# Reading an antibody interface with GpW, one side chain at a time

The target is the prophage baseplate assembly protein GpW from Enterobacterales.

Target sequence: MSTGYTGMNHAGYGTLTDIDHLNQSITDIILTPEGSRVMRREYGSNLPALLDSPANEITRLRCMSAAVIAITRWEPRVAINSVDLTWRNNGSAVLSMSYLIVSTMQSASISVDIQGGKDADN

Starting antibody Fv, with VH and VL each numbered sequentially: VH: QVQLLESGGKLVKPGGSLRLSCAASGFTFSDYSMIWIRQAPGKGLEWISYISKKGTLTIYADSLMGRFTISRDNAKNSLYLQMNSLRTEDTAVYYCARVRGGYRGGRPTAYIVDHWGQGTLVTVSS VL: DIVMTQSPLSLPVTPGEPASISCRSSQSLVTSNGDNSLEWYLQKPGQSPQLLIYLASNRASGVPDRFSGSGSGTDFTLKISRVEAEDAGVYYCMQPYYVPITFGGGTKVEIK

Predicted complex (target, then binder):
């Protein structure tokens, strides 16, 4: 009857360490440029490459879409509630995401600083 | 000597907003996750929110998500709680506390809440 | 949510006598590393809670050895071998393993 009850069938209580690990996985997906992994060329997101484009509303929407696509593909344990991207003065951006952990129905939020593709992380 | 000192608690009207601060000293603030806990007068303890060491992960108690925002400024050794749309049932002493543990070289460790601040009183009343 | 149930709710104690407080969790608190993720706190009147015991059985720094914690899984006990006047207050158990973090309802220890 209610769709809200379907996700509760195997709901366990989420642990703080599992949520921290999940946060690290999401961050890694977003910050890893697609094609940069030798054994997983599809892994990652197009978001670092998109930050080479001008900081405007079209680029913002493309980045938000790229984040949703990458997380949906590579992190099935979460359901995204919302995503937003805010530009910084130094050519980087902050991606903010609110999500639900499917197995536990616990909500969490993540904030990821993203540098352009040329200055990507170590 | 680890010290946590909350401030900003005061009397506010329902629907109002208030920002609490927690000043940390005596330890490397950026090495620790932080939480907020509250205690209504004469009542037990209630966890409110969690923030990771770098501030990238935030988690809220279900009933408070959307009204409260946890944040930190590691350069200022400070933790914050922004409270909006306050209700009379938010009346409480608010504590910050630090959390030891998490991951160590990719391996999980037990989380330990080891130090609490002195608390700051928030009163929401007409 | 993990429910933490303490007993008794109130515990009057004669100075010098032992005291024992029980905490039961609605689900096992054993972590993947085999630790029992349970803490005990004392909140003296007008003060913030102070950590007594972490990981079910380890005394925090500066806590007298008359305090001891034991138990595993879902059943935990805090013991005070000889209660002193300064031990009066409300004792809480707490689990920081599952989200949401949850506390027991408290046990008020009174000195008679």
């Amino acid at each position: 009857m209610s769709t809200g009850y379907t996700g509760m069938n195997h709901a366990g209580y989420g642990t703080l360490t599992d949520i921290d690990h999940l946060n690290q996985s999401i961050t890694d997906i977003i910050l890893t440029p697609e094609g940069s992994r030798v054994m997983r060329r599809e892994y990652g997101s197009n978001l670092p490459a998109l930050l080479d484009s001008p900081a405007n509303e079209i680029t913002r929407l493309r980045c938000m879409s790229a984040a949703v696509i990458a997380i949906t593909r590579w992190e099935p344990r979460v359901a995204i509630n919302s995503v937003d991207l805010t530009w910084r003065n130094n050519g980087s951006a902050v991606l903010s995401m609110s999500y639900l952990i499917v197995s536990t129905m616990q909500s969490a939020s993540i904030s990821v600083d993203i540098q352009g593709g040329k200055d990507a992380d170590n | 000597q680890v010290q946590l000192l909350e401030s900003g608690g005061k009397l506010v009207k329902p629907g109002g907003s208030l920002r609490l601060s927690c000043a940390a000293s005596g330890f490397t603030f950026s090495d620790y996750s932080m939480i907020w806990i509250r205690q209504a007068p004469g009542k037990g303890l209630e966890w409110i929110s969690y923030i990771s060491k770098k501030g990238t992960l935030t988690i809220y108690a279900d009933s408070l998500m959307g009204r409260f925002t946890i944040s930190r400024d590691n350069a200022k050794n400070s933790l914050y709680l922004q409270m909006n749309s306050l209700r009379t049932e938010d009346t409480a002493v608010y504590y910050c506390a630090r959390v030891r543990g998490g991951y160590r070289g990719g391996r999980p460790t037990a989380y330990i809440v080891d130090h609490w601040g002195q608390g700051t009183l928030v009163t929401v009343s007409s | 949510d993990i429910v933490m149930t303490q007993s008794p709710l109130s515990l009057p104690v004669t100075p010098g006598e032992p005291a024992s407080i029980s905490c039961r969790s609605s689900q096992s608190l054993v972590t993947s590393n085999g630790d029992n993720s349970l803490e005990w706190y004392l909140q003296k009147p007008g003060q913030s809670p102070q950590l007594l015991i972490y990981l079910a059985s380890n005394r925090a720094s500066g806590v007298p050895d008359r305090f001891s914690g034991s138990g595993s899984g879902t059943d935990f006990t805090l013991k005070i071998s000889r209660v002193e006047a300064e031990d009066a207050g409300v004792y809480y158990c707490m689990q920081p393993y599952y989200v949401p973090i949850t506390f027991g309802g408290g046990t008020k220890v009174e000195i008679k």

Nothing here is measured in the laboratory: every structure and every effect on binding is a computed prediction.

## The CDR-L3 loop

What happens when a valine is trimmed to alanine, as in VL p.Val99Ala? The valine rests against the target's Leu16, Ile19 and Gln106, and its backbone hydrogen-bonds to that of target Gly14. The variant ranks far lower than the starting design, which remains our reference. The model cannot place it reliably on the target. Alanine can make the same backbone bond, so the likely loss is the branched side chain covering nonpolar Leu16 and Ile19.

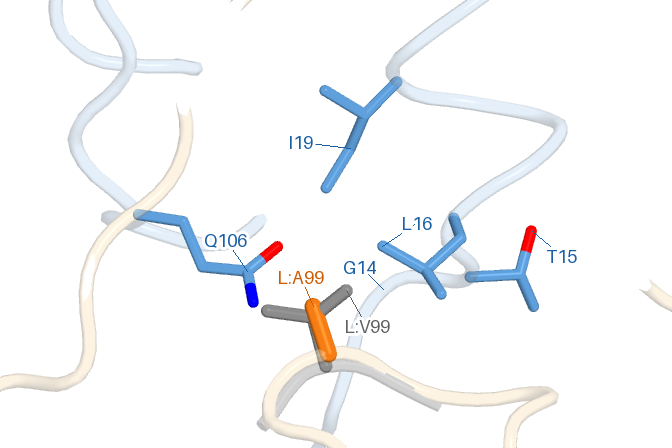
VL p.Val99Ala, with the old side chain in gray, the new one in orange, and target Gly14, Thr15, Leu16, Ile19 and Gln106 in blue. Dashes in these pictures mark polar contacts in a single prediction; the text goes by what most predictions agree on, which may be fewer bonds.

What about VL p.Pro96Met, where the proline only grazes target Leu16? The modelled interaction gets stronger, and this variant becomes the reference. Methionine packs against Leu16, although VL Val99 stops packing against target Gln106. A long, flexible, nonpolar side chain probably reaches leucine surface that the compact proline ring leaves uncovered.

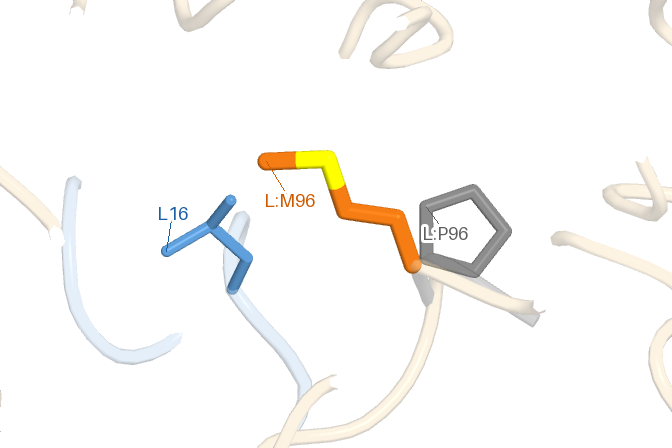
VL p.Pro96Met beside target Leu16.

With that methionine in place, how does VL p.Val99Ala fare? Here the valine touches target Leu16 and Ile19, while its backbone bonds to Gly14 and Gln106. The swap is predicted to impair binding severely and is dropped. No dependable bound arrangement emerges, which suggests that the methionine cannot stand in for the valine.

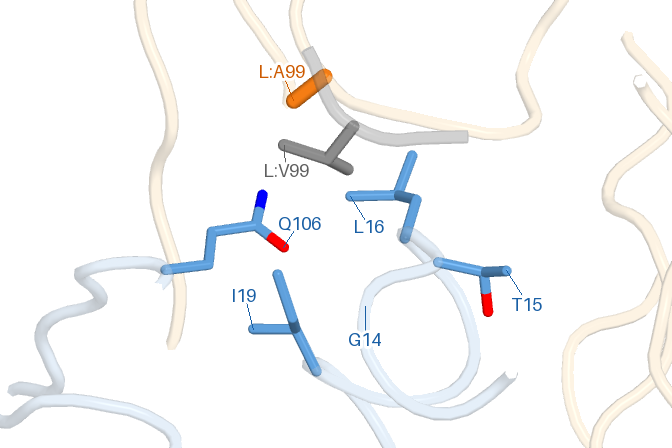
VL p.Val99Ala near target Gly14, Thr15, Leu16, Ile19 and Gln106.

What would you expect from VL p.Tyr97Gly, which removes a side chain altogether? This tyrosine lies against target Thr15 and pairs its backbone with that of Leu16. By the model, the variant is much less likely to bind, so the tyrosine stays. The complex is too uncertain to read contacts from. Glycine offers Thr15 little to lean on, and its flexibility may also loosen the backbone pairing.

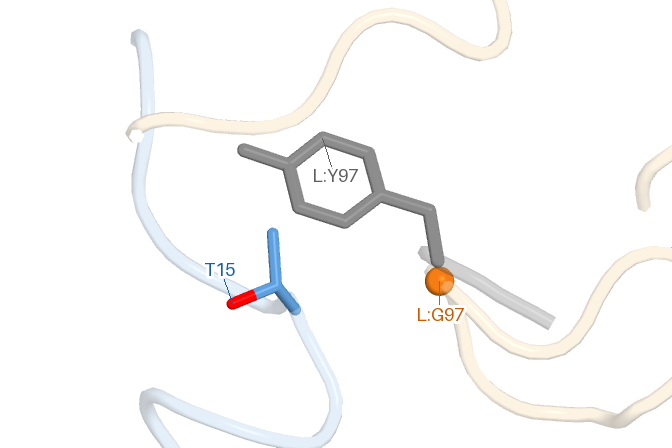
VL p.Tyr97Gly next to target Thr15.

## CDR-H2 and the target helix

VH Ser52 has no steady contact with the target, so what does VH p.Ser52Asn do? It ranks higher and is carried forward as the new reference. Asparagine brushes Asp20 and Asn23 on the target helix, while elsewhere VL Gln27 loses its packing against target Tyr13. A short amide may suit these polar neighbours, but such light contacts do not fully explain the gain.

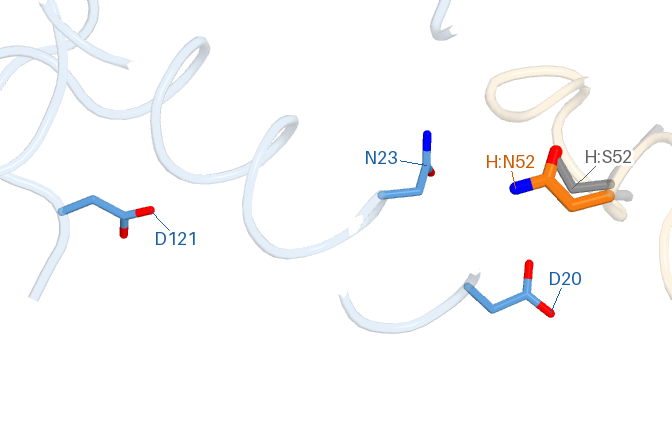
VH p.Ser52Asn with target Asp20, Asn23 and Asp121.

How does the same amide behave on a longer stalk, in VH p.Asn52Gln? The asparagine being replaced just reaches target Asp20 and Asn23. The modelled interaction gets weaker, and the reference is unchanged. Glutamine skims only Asp20. Nearby, VH Thr56 gains packing against target Ser111 but loses its backbone hydrogen bond to target Asn23, so the extra length may nudge the loop out of position.

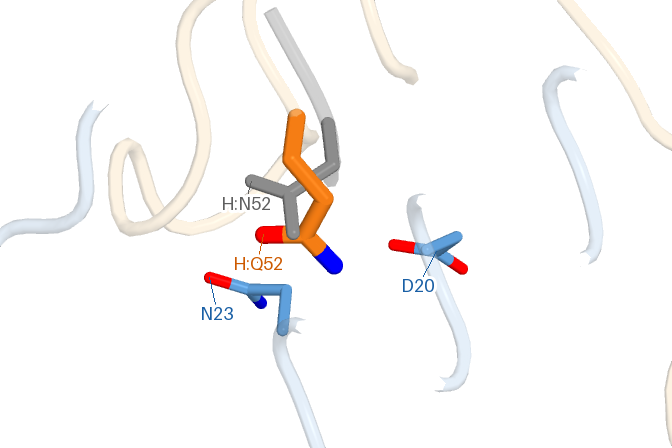
VH p.Asn52Gln facing target Asp20 and Asn23.

And if that light touch on target Asp20 and Asn23 is handed to a positive side chain, through VH p.Asn52Arg? This variant ranks far lower, and asparagine is retained. Yet arginine packs against Asp20 and forms salt bridges with target Asp20 and Asp121, and VL Gln27 regains its contact with target Tyr13. These contacts do not explain the drop. Taken with glutamine, the result suggests that long side chains fit poorly here, even when their charge complements the target.

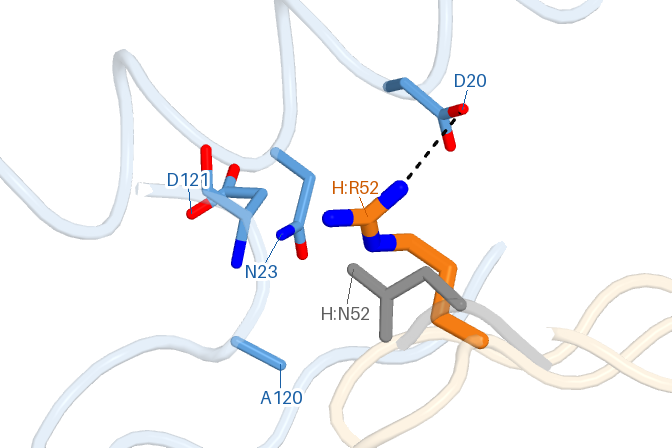
VH p.Asn52Arg among target Asp20, Asn23, Ala120 and Asp121.

What follows from VH p.Tyr50Gly? The tyrosine sits against target Leu16 and hydrogen-bonds to Asp20. The swap is predicted to impair binding greatly and is not kept. The model finds no trustworthy placement for the variant. Tyrosine can serve a nonpolar neighbour with its ring and a charged one with its hydroxyl, and glycine presumably forfeits both roles.

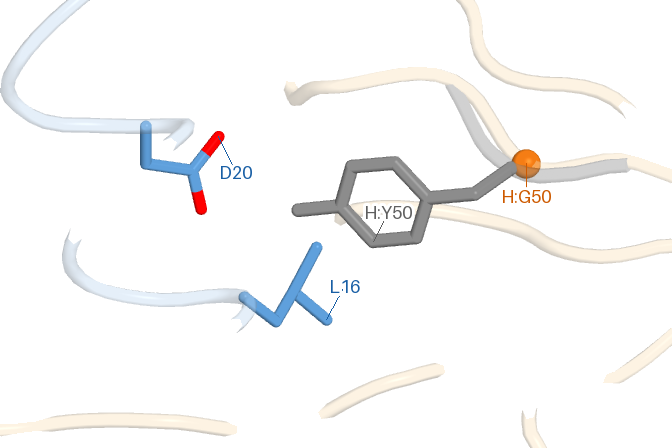
VH p.Tyr50Gly, overlaid on the reference's pose, with target Leu16 and Asp20.

## CDR-L3 positions 98 and 100

VL Tyr98 lies against Tyr13 and Thr15 in a target loop, so how does VL p.Tyr98Arg change things? The modelled interaction gets much weaker, and the reference stands. Arginine contacts target Ala11, Gly14 and Thr15 and hydrogen-bonds to the Ala11 backbone. However, target Tyr13 loses its contact with this position, its packing with VL Ile2 and its bond to the VL Asp1 backbone. The backbone bond from VH Thr56 to target Asn23 also disappears. The new contacts apparently cannot repay the loss of the cluster around Tyr13.

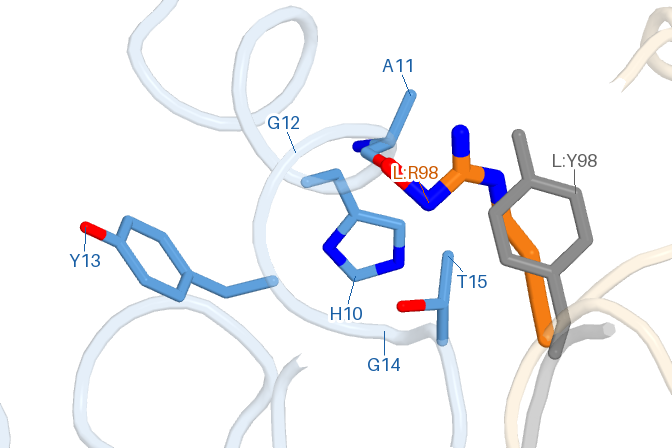
VL p.Tyr98Arg along the target stretch from His10 to Thr15.

What do you predict for VL p.Pro100Leu, given that this proline hardly meets target Gln106? The variant is far less likely to bind, by the model, and the proline stays. No convincing complex is found. So faint a contact cannot account for that; more plausibly, the rigid proline shapes the loop so that neighbouring VL Val99 meets the target.

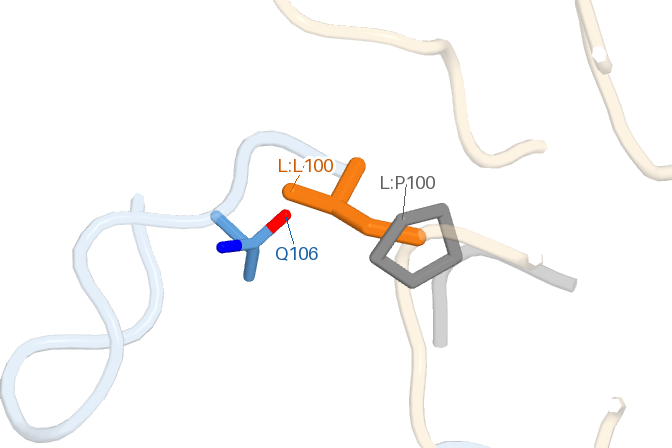
VL p.Pro100Leu beside target Gln106.

How does lysine compare with the tyrosine that rests on target Tyr13 and Thr15, in VL p.Tyr98Lys? It ranks much lower than the reference and is set aside. Lysine touches target Gly14 and Thr15 but not Tyr13. As with arginine, VL Asp1 and Ile2 let go of Tyr13, and VH Thr56 loses its backbone bond to target Asn23. The repeated pattern suggests that a flexible, charged chain cannot replace the flat ring.

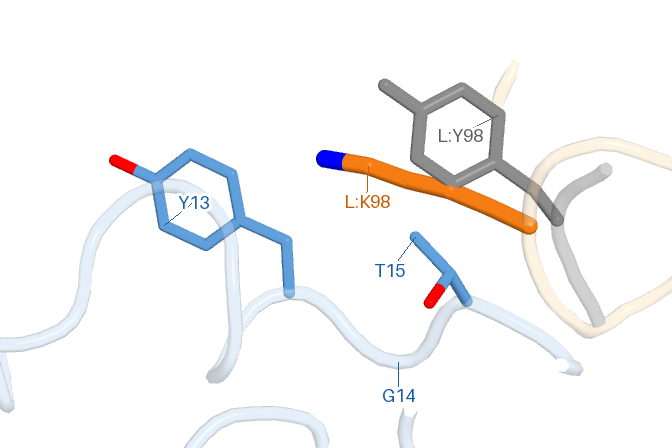
VL p.Tyr98Lys with target Tyr13, Gly14 and Thr15.

What if the residue against target Tyr13 and Thr15 stays aromatic, with VL p.Tyr98Trp? This swap is predicted to impair binding sharply, so tyrosine is kept. The model gives no reliable picture of the complex. Tryptophan is bulkier and lacks the hydroxyl, and together the three replacements imply that this site depends on tyrosine's particular size and shape.

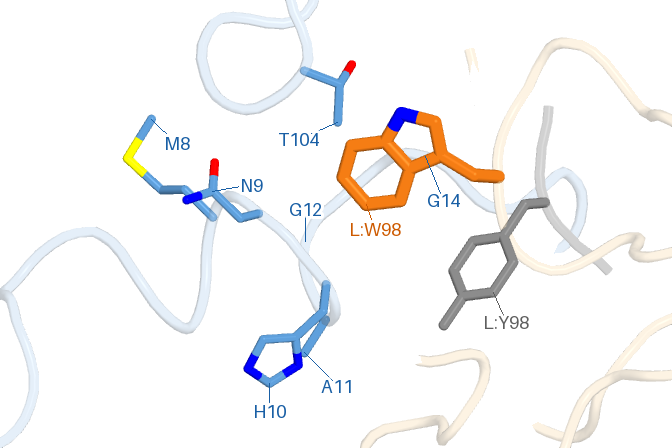
VL p.Tyr98Trp with target Met8 through Gly12, Gly14 and Thr104.

## Along the target strand

VH Thr58 pairs backbone to backbone with target Ser109, so what difference does VH p.Thr58Gln make? It is predicted to improve binding, and the variant becomes the reference. Glutamine keeps the backbone bond, packs against Ser109 and adds a hydrogen bond to target Ser111. Alternate side chains on a strand point the same way, which probably lets a longer polar residue reach both serines.

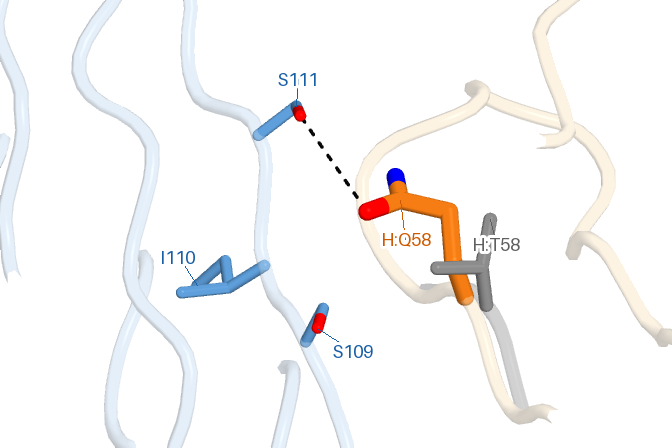
VH p.Thr58Gln alongside target Ser109, Ile110 and Ser111.

What does VL p.Val99Ala do in this reference? The valine still covers target Leu16 and Ile19, with backbone bonds to Gly14 and to Gln106 on the strand. The modelled interaction gets weaker, and valine is retained. This time a complex can be read: alanine keeps the backbone bonds but loses the packing against Leu16 and Ile19. The penalty is milder than before, perhaps because the VH swaps help hold the antibody in place, and it again points to the value of nonpolar contact.

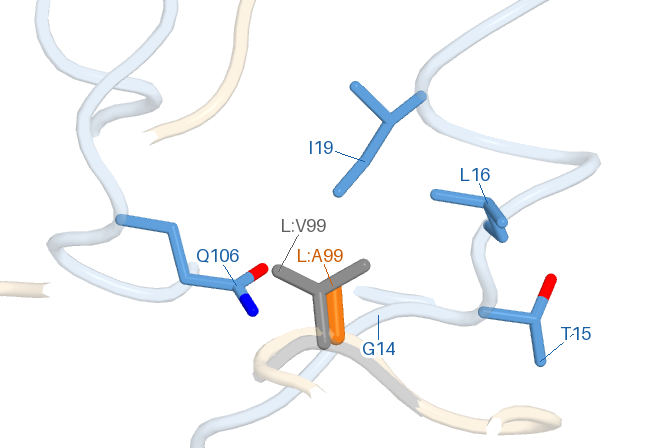
VL p.Val99Ala with target Gly14, Thr15, Leu16, Ile19 and Gln106.

## The whole interface

Which design comes out on top? It combines VL p.Pro96Met, VH p.Ser52Asn and VH p.Thr58Gln. It ranks far higher than the starting design, though its interface is predicted with only moderate confidence.

Its sequence: VH: QVQLLESGGKLVKPGGSLRLSCAASGFTFSDYSMIWIRQAPGKGLEWISYINKKGTLQIYADSLMGRFTISRDNAKNSLYLQMNSLRTEDTAVYYCARVRGGYRGGRPTAYIVDHWGQGTLVTVSS VL: DIVMTQSPLSLPVTPGEPASISCRSSQSLVTSNGDNSLEWYLQKPGQSPQLLIYLASNRASGVPDRFSGSGSGTDFTLKISRVEAEDAGVYYCMQMYYVPITFGGGTKVEIK

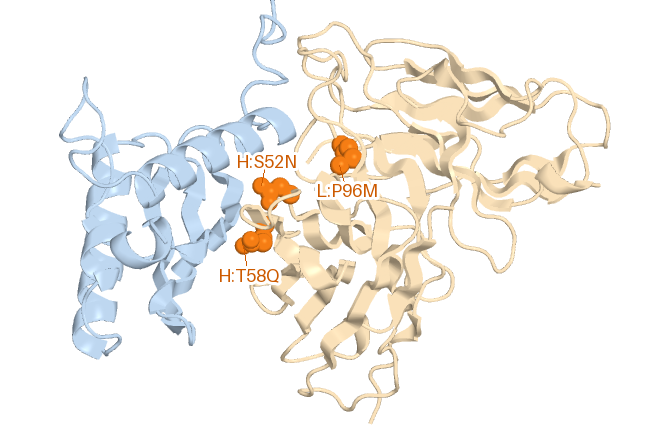
The whole final complex, with the target in pale blue, the binder in pale orange, and the side chains that differ from the start as orange spheres.

So what does GpW want from a binder? The predictions favor nonpolar cover for target Leu16 and Ile19, supplied by methionine at VL 96, valine at VL 99 and tyrosine at VH 50, which also bonds to target Asp20. VH Leu57, Ile59 and Tyr111 share this patch, although no variant tests them. Along the target loop from Tyr13 to Thr15, the model prefers tyrosines at VL 97 and 98, with proline at VL 100 probably supporting the backbone pairing. At the polar edge it favors amides of suitable length: asparagine at VH 52 near target Asp20 and Asn23, and glutamine at VH 58 beside target Ser109 and Ser111.

The predictions argue against shrinking VH Tyr50, VL Tyr97 or VL Val99, putting leucine at VL 100, placing a positive charge or a larger ring at VL 98, and lengthening VH 52 beyond asparagine, even when a salt bridge is on offer.